How does a protein grip a surface where a broad aromatic ring lies among charged side chains? The site on this acylphosphatase from a Planctomycetaceae bacterium is largely helical, with tryptophan and tyrosine beside glutamates and arginines. A binder must cover the rings while compensating the polar groups for the water they lose.

Target: MTNSKKAMNVIRNRVIFTGRVQGVGFRYATNMQARSYRVGGYVRNLQDGTVELVIEGEREEVAWFIASVQERMTGVIKETNKTIEVASGEFAEFSVLY

Starting nanobody: EVQLVESGGGLVQAGGSLRLFCAASGFISSTRQSAWLRQAPGKRREWVALIGPLGTKYYADSVKDRFTISRDNAKNTVSLQMNSLKPEDTAIYFCARRLPGGGTLWGQGTQVTVSS

In silico complex, binder last:
Amino acid sequence: MTNSKKAMNVIRNRVIFTGRVQGVGFRYATNMQARSYRVGGYVRNLQDGTVELVIEGEREEVAWFIASVQERMTGVIKETNKTIEVASGEFAEFSVLY
Amino acid sequence: EVQLVESGGGLVQAGGSLRLFCAASGFISSTRQSAWLRQAPGKRREWVALIGPLGTKYYADSVKDRFTISRDNAKNTVSLQMNSLKPEDTAIYFCARRLPGGGTLWGQGTQVTVSS
Repeated sequence: MTNSKKAMNVIRNRVIFTGRVQGVGFRYATNMQARSYRVGGYVRNLQDGTVELVIEGEREEVAWFIASVQERMTGVIKETNKTIEVASGEFAEFSVLY
Repeated sequence: EVQLVESGGGLVQAGGSLRLFCAASGFISSTRQSAWLRQAPGKRREWVALIGPLGTKYYADSVKDRFTISRDNAKNTVSLQMNSLKPEDTAIYFCARRLPGGGTLWGQGTQVTVSS
């Protein structure tokens, strides 16, 4: 079985949130928000005190989802840094990584 | 059938202002995520401003502090106040609203042209 028809309209964004973002329920809230969006990927804490969010999905859906996370966590985010990457299609769902 | 209809575009000199409006032609919840995007000649459509269900606003760096997105829930409209316009702001401007369960409802677009 070959997978030569990966979703060509799927993008990947890697998002780093800085601020008072760890220990505040960020990963839980993000995972809950993901249930309402057609996205795959993960959210995790990084050792430098930031939160990393990796999202794959259609361009518009990814943008809508990121904005929903920013809205939910407005009080704790100082900075949001987004990087566009090549999507792999590897994520069947959205999860929290520990 | 619900459609989004933009208005308020036109020709304006650099440094001027315009206000764009986006109205729904039928029933759709006014609390959905809404946005303005633009497409300049030869470029990809880019996000300009977004307003979330709770009213939180986000802007592209290139328009921050010059543009303001607003929502009137009673009139079911979303607007974009554009101040200190630059020739680089010349584009077709589209409003968008996220649909329940995913997907995006788009307007037809309105032209904004900023002359020097």

All structures and binding outcomes here are computed, not measured. Residues are numbered sequentially along each chain, not by an antibody scheme. Edits are always in the binder, and each step is compared with the reference, the best design so far.

Step 1. What does L50K+R98P+G101N do?

Prediction: It ranks far lower, with no reliable pose. In the reference, binder L50 in CDR2 rests on target W64 and A67. In CDR3, R98 forms a salt bridge with target E61 and G101 hydrogen-bonds to target R38. Charge on a nonpolar patch or a loop stiffened by proline could each be costly.

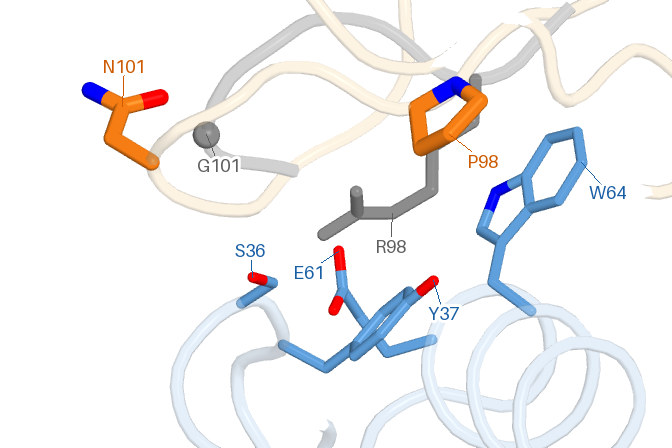
R98P and G101N near target S36, Y37, E61 and W64, with old side chains gray, new ones orange and target residues blue. Here and below, any dashes link polar atoms that lie close in one sampled model; only those that persist from model to model count as bonds in the text.

Step 2. How does L54H+G55Y+Y58S in CDR2 fare?

Prediction: The variant ranks lower. Binder H54 keeps leucine's contacts with target E71, but Y55 loses glycine's backbone bond to it. S58 gives up tyrosine's packing against target Q70 and its bonds to the nearby backbone. The loop's hold on this helix appears to loosen.

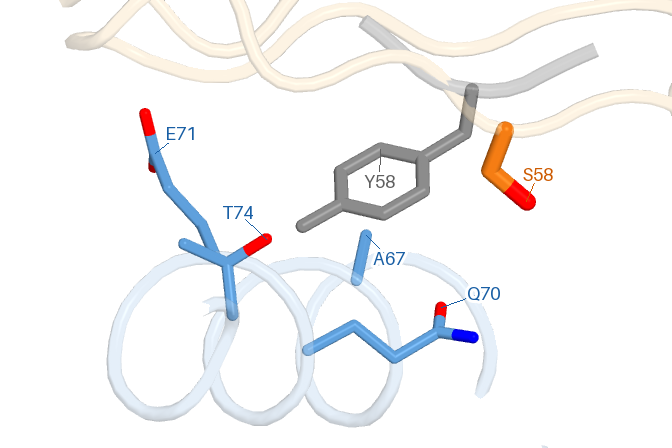
Y58S beside target A67, Q70, E71 and T74.

Step 3. What follows from Q33Y+T56H?

Prediction: A lower rank. Binder Q33, in CDR1, hydrogen-bonds to target Y37 and the backbone of W64; tyrosine trades these for a bond to the target's own Q33. Binder H56 touches target E71 without threonine's hydrogen bonds. The larger rings may fit these polar partners less well.

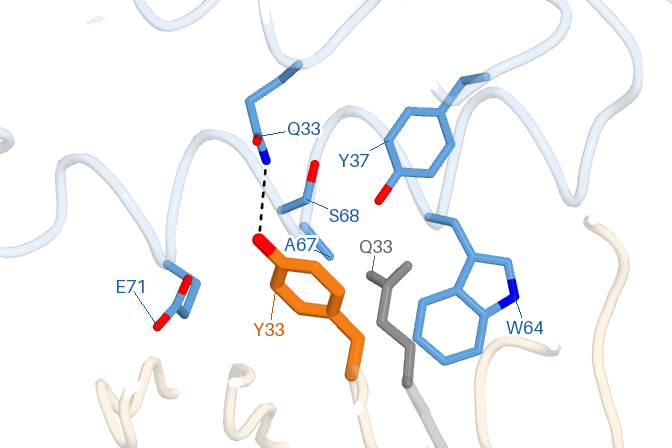
Q33Y among target Q33, Y37, W64 and S68.

Step 4. Where does Y58G+R98Y+G101W land?

Prediction: Far lower, and the model cannot place the binder with confidence. The edits remove the binder ring lying against target Q70, remove the charge paired with target E61, and add bulk near target R38. Their separate effects cannot be read.

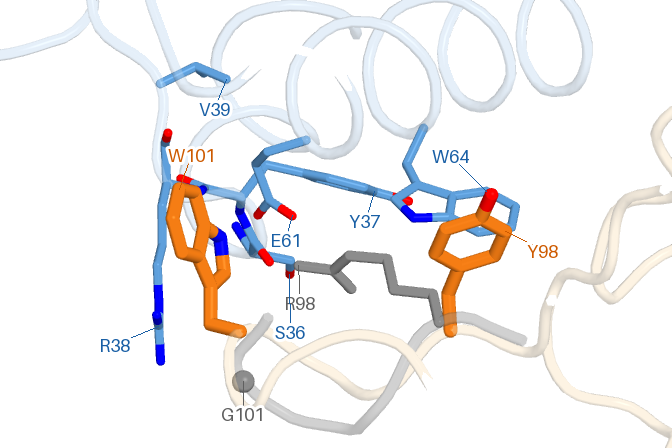
R98Y and G101W laid onto the earlier pose, near target S36, Y37, R38, E61 and W64.

Step 5. What about L50T alone?

Prediction: It ranks higher and becomes the reference. Threonine gives up leucine's packing against target W64, stays against A67 and hydrogen-bonds to E71. Binder Q33 also gains a bond to target E71, and binder T104 one to target E60, while binder L54 lets go of E71. The new polar contacts plausibly outweigh the losses.

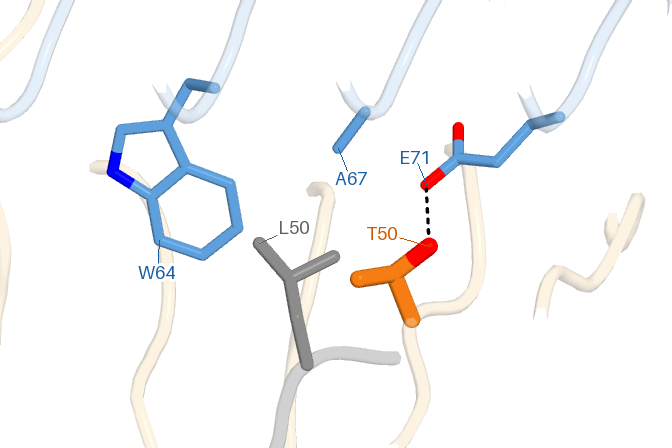
L50T with target W64, A67 and E71.

Step 6. What does S34K do in CDR1?

Prediction: The design ranks far lower and has no dependable pose. Binder S34 only grazes target W64, so lost contacts explain little. It may face into the nanobody, where a long, charged side chain would be hard to house.

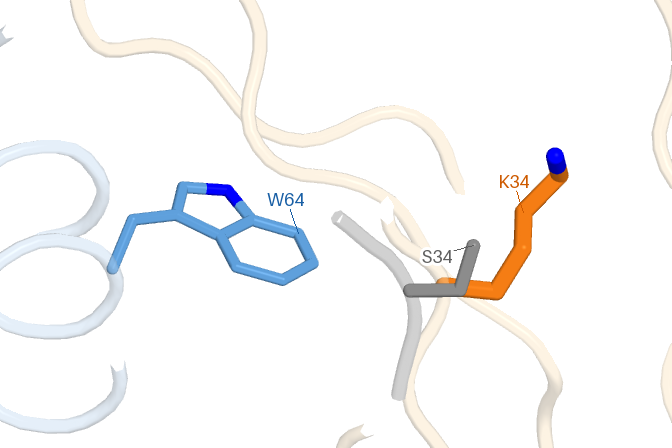
S34K laid onto the earlier pose, near target W64.

Step 7. How does P53A+Y58F compare?

Prediction: This pair ranks higher and is carried forward. Binder P53 had no lasting contact, whereas A53 makes a backbone hydrogen bond to target E71, plausibly through the amide hydrogen that proline lacks. Binder F58 keeps tyrosine's packing against target Q70 and E71. Binder L54 regains its bond to E71, while Q33 and T50 lose theirs. Neither edit is tested alone.

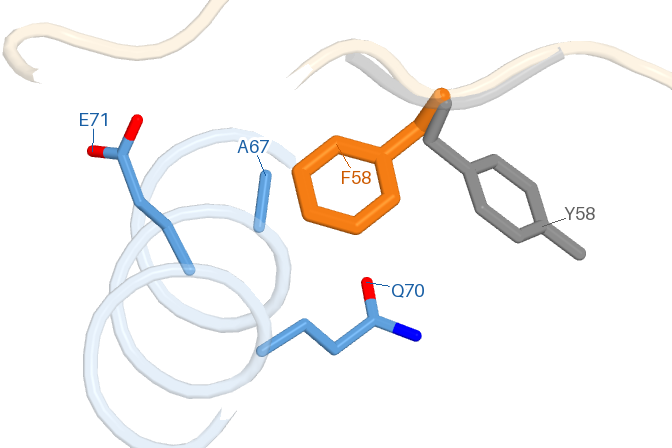
Y58F near target A67, Q70 and E71, with the old binder laid onto the new pose.

Step 8. What comes of R98Y+G102R in CDR3?

Prediction: It ranks about level, so the reference stays. Binder Y98 keeps arginine's contacts with target S36, Y37 and W64, and replaces the salt bridge to E61 with a hydrogen bond and packing. Binder R102 adds a backbone bond to target R38. A positive charge at 98 seems dispensable, at least in this pairing.

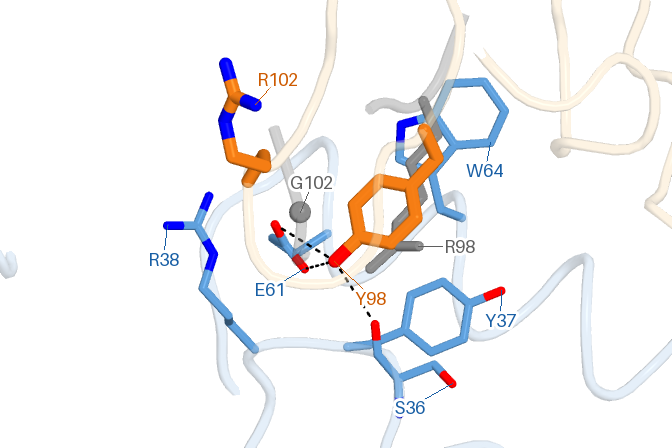
R98Y and G102R with target S36, Y37, R38, E61 and W64.

Step 9. And S34L+L54S+G103L?

Prediction: Far lower in rank. Binder S54 swaps packing against target E71 for an extra hydrogen bond, L34 still only brushes target W64, and L103 finds no stable partner. Binder Q33 loses target Y37. As in step 6, enlarging its neighbour at 34 may be disruptive, though the other edits could contribute.

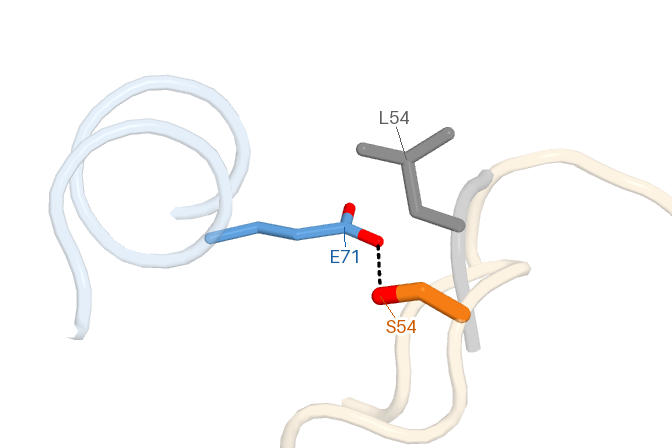
L54S beside target E71.

Step 10. What is the effect of R32L+T50L+R98Y?

Prediction: The combination ranks higher and takes over as the reference. Binder T50 had been left with only faint contacts, and leucine again covers target W64 and A67. Binder Y98 sits as in step 8, and G101 gains a backbone-to-backbone bond with target S36. Binder position 32 makes no lasting contact before or after. The credit cannot be divided, but the preferred residue at 50 may depend on its neighbours.

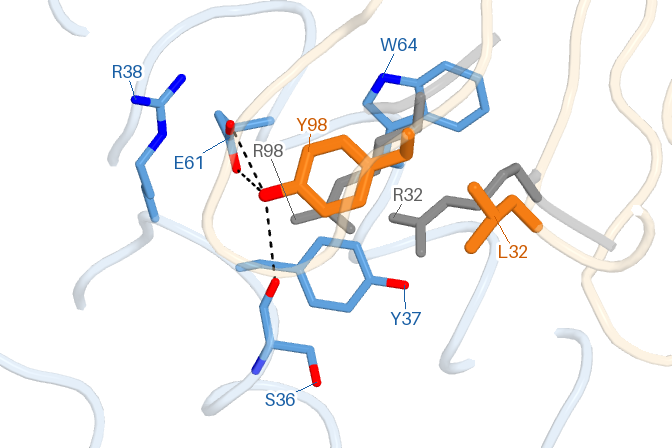
R98Y and R32L, with target S36, Y37, R38, E61 and W64.

Step 11. What happens with L54M+F58L+G101D?

Prediction: It ranks far lower and docks differently. Binder M54 loses target E71, L58 lies against target W64 instead of A67, Q70 and E71, and D101 loses the bond to target S36. Both flanks of the interface change together, which obscures the cause.

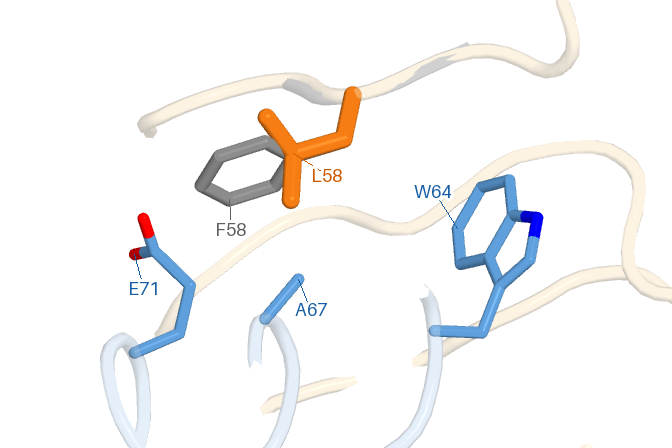
F58L near target W64, A67 and E71, with the old binder laid onto the new pose.

Step 12. How does Q33H+L54A+Y98R do?

Prediction: This one ranks lower. Binder H33 keeps the bond to target Y37 but not the one to the W64 backbone; glutamine's flexible amide seems better able to serve both. Binder A54 preserves leucine's contacts with target E71. R98 restores the salt bridge to target E61, yet binder G101 loses its bond to target S36.

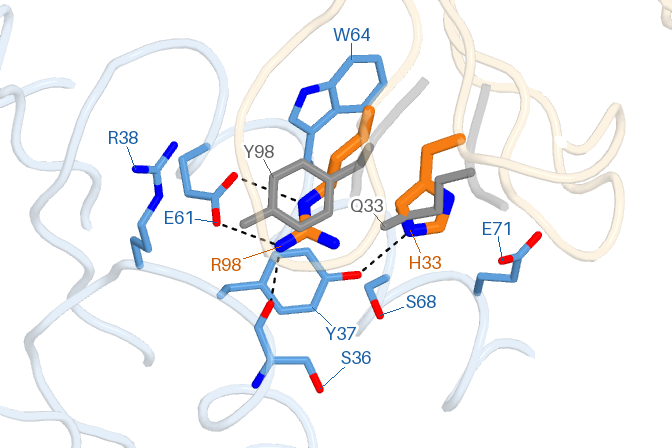
Y98R and Q33H with target S36, Y37, E61, W64 and S68.

Step 13. What does A96W do at the base of CDR3?

Prediction: It ranks far lower. Binder A96 fits against target W64, whereas tryptophan loses that contact and merely skims target Y37. Binder W106 also parts from target E60. The space beside the target's ring probably has room only for a small side chain.

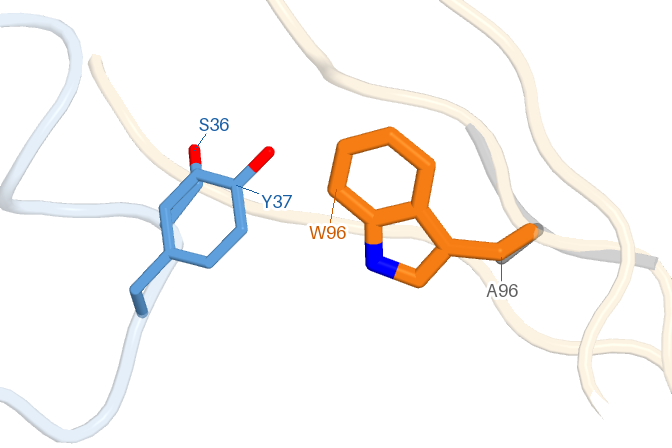
A96W near target S36 and Y37, with the old binder laid onto the new pose.

Step 14. Where does L54Y+G55L+Y98F rank?

Prediction: Far lower, with a shifted pose. Binder F98, lacking the hydroxyl, loses tyrosine's hydrogen bonds and rests only against target S36. Binder Y54 reaches target T74, L55 loses the backbone bond to target E71, and binder Q33 leaves target W64. As in step 2, replacing G55 may distort the CDR2 turn, but neither step isolates it.

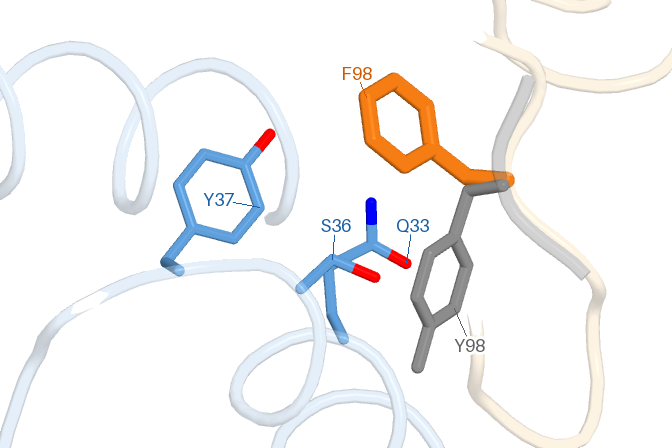
Y98F near target Q33, S36 and Y37, with the old binder laid onto the new pose.

Step 15. What results from Q33M+A53T+Y98R?

Prediction: The rank is lower. Binder M33 lies against target W64, A67 and S68 without glutamine's hydrogen bonds, and binder T53 adds a bond to target E71. With arginine back at 98, the salt bridge to target E61 returns and binder G101 again loses target S36. The polar gains apparently fail to cover the losses.

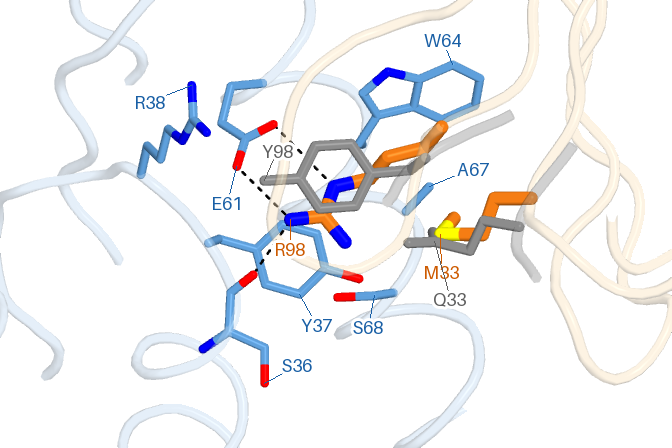
Y98R and Q33M with target S36, Y37, E61, W64, A67 and S68.

Step 16. What about Q33P by itself?

Prediction: It ranks far lower, and the pose moves. Proline keeps none of glutamine's contacts with target Y37 and W64. Binder A96 also loses target W64, and binder Y98 loses target E61. Both the missing amide and a constrained backbone could be responsible.

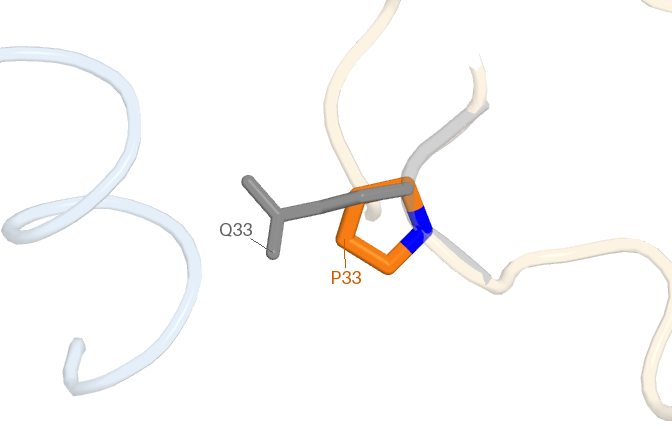
Q33P with the old binder laid onto the new pose, and no target residue near enough to draw.

Step 17. How does G101A+G102R+G103R in CDR3 compare?

Prediction: Its rank is essentially unchanged, and the reference stands. Binder A101 loses the bond to target S36, while R102 settles against target S36, Y37 and R38 and bonds to R38 through its backbone. Binder R103 stays at the fringe of target E61. Gains and losses seem to cancel.

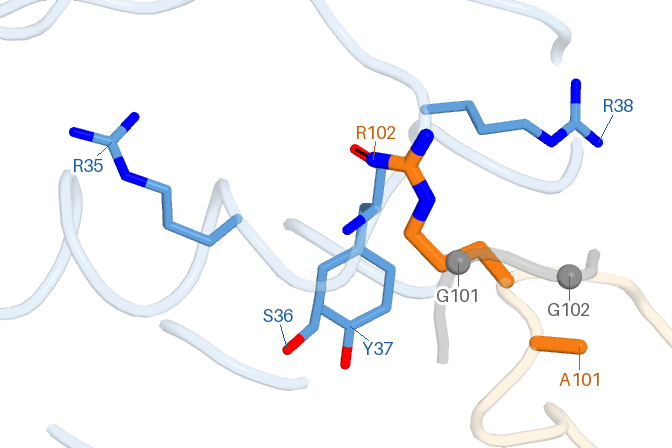
G102R and G101A near target R35, S36, Y37 and R38.

The best design overall comes from step 10. It carries R32L+P53A+Y58F+R98Y, with position 50 back at leucine, and its predicted binding ranks far higher than that of the start.

Final nanobody: EVQLVESGGGLVQAGGSLRLFCAASGFISSTLQSAWLRQAPGKRREWVALIGALGTKFYADSVKDRFTISRDNAKNTVSLQMNSLKPEDTAIYFCARYLPGGGTLWGQGTQVTVSS

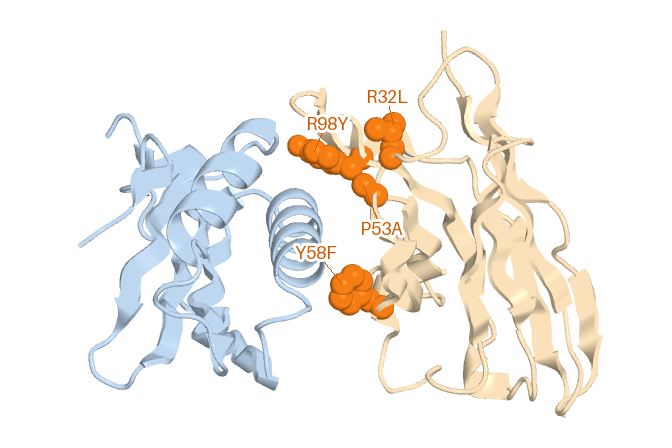
The final complex, with the target pale blue, the binder pale orange and side chains that differ from the start as orange spheres.

What does this target want? The predictions favor enclosing target W64 with binder A35, W47, L50, A96, Y98 and T104, keeping 96 small. Threonine at 50 also serves in an earlier setting. They favor glutamine at binder 33, which bonds to both target Y37 and the W64 backbone; every design that replaces it ranks lower.

Around target E71, they favor backbone hydrogen bonds from binder 53 to 56, with alanine at 53, glycine at 55 and threonine at 56, plus an aromatic ring at 58 against target Q70. At binder 98, they favor a large side chain that can hydrogen-bond to target S36 and E61: tyrosine in the best design, though arginine makes similar contacts.

The edits to avoid, by these predictions, are lysine at binder 34, tryptophan at 96 and proline at 33. Bulk at 55 and loss of the ring at 58 also look unfavorable, although both are seen only alongside other edits.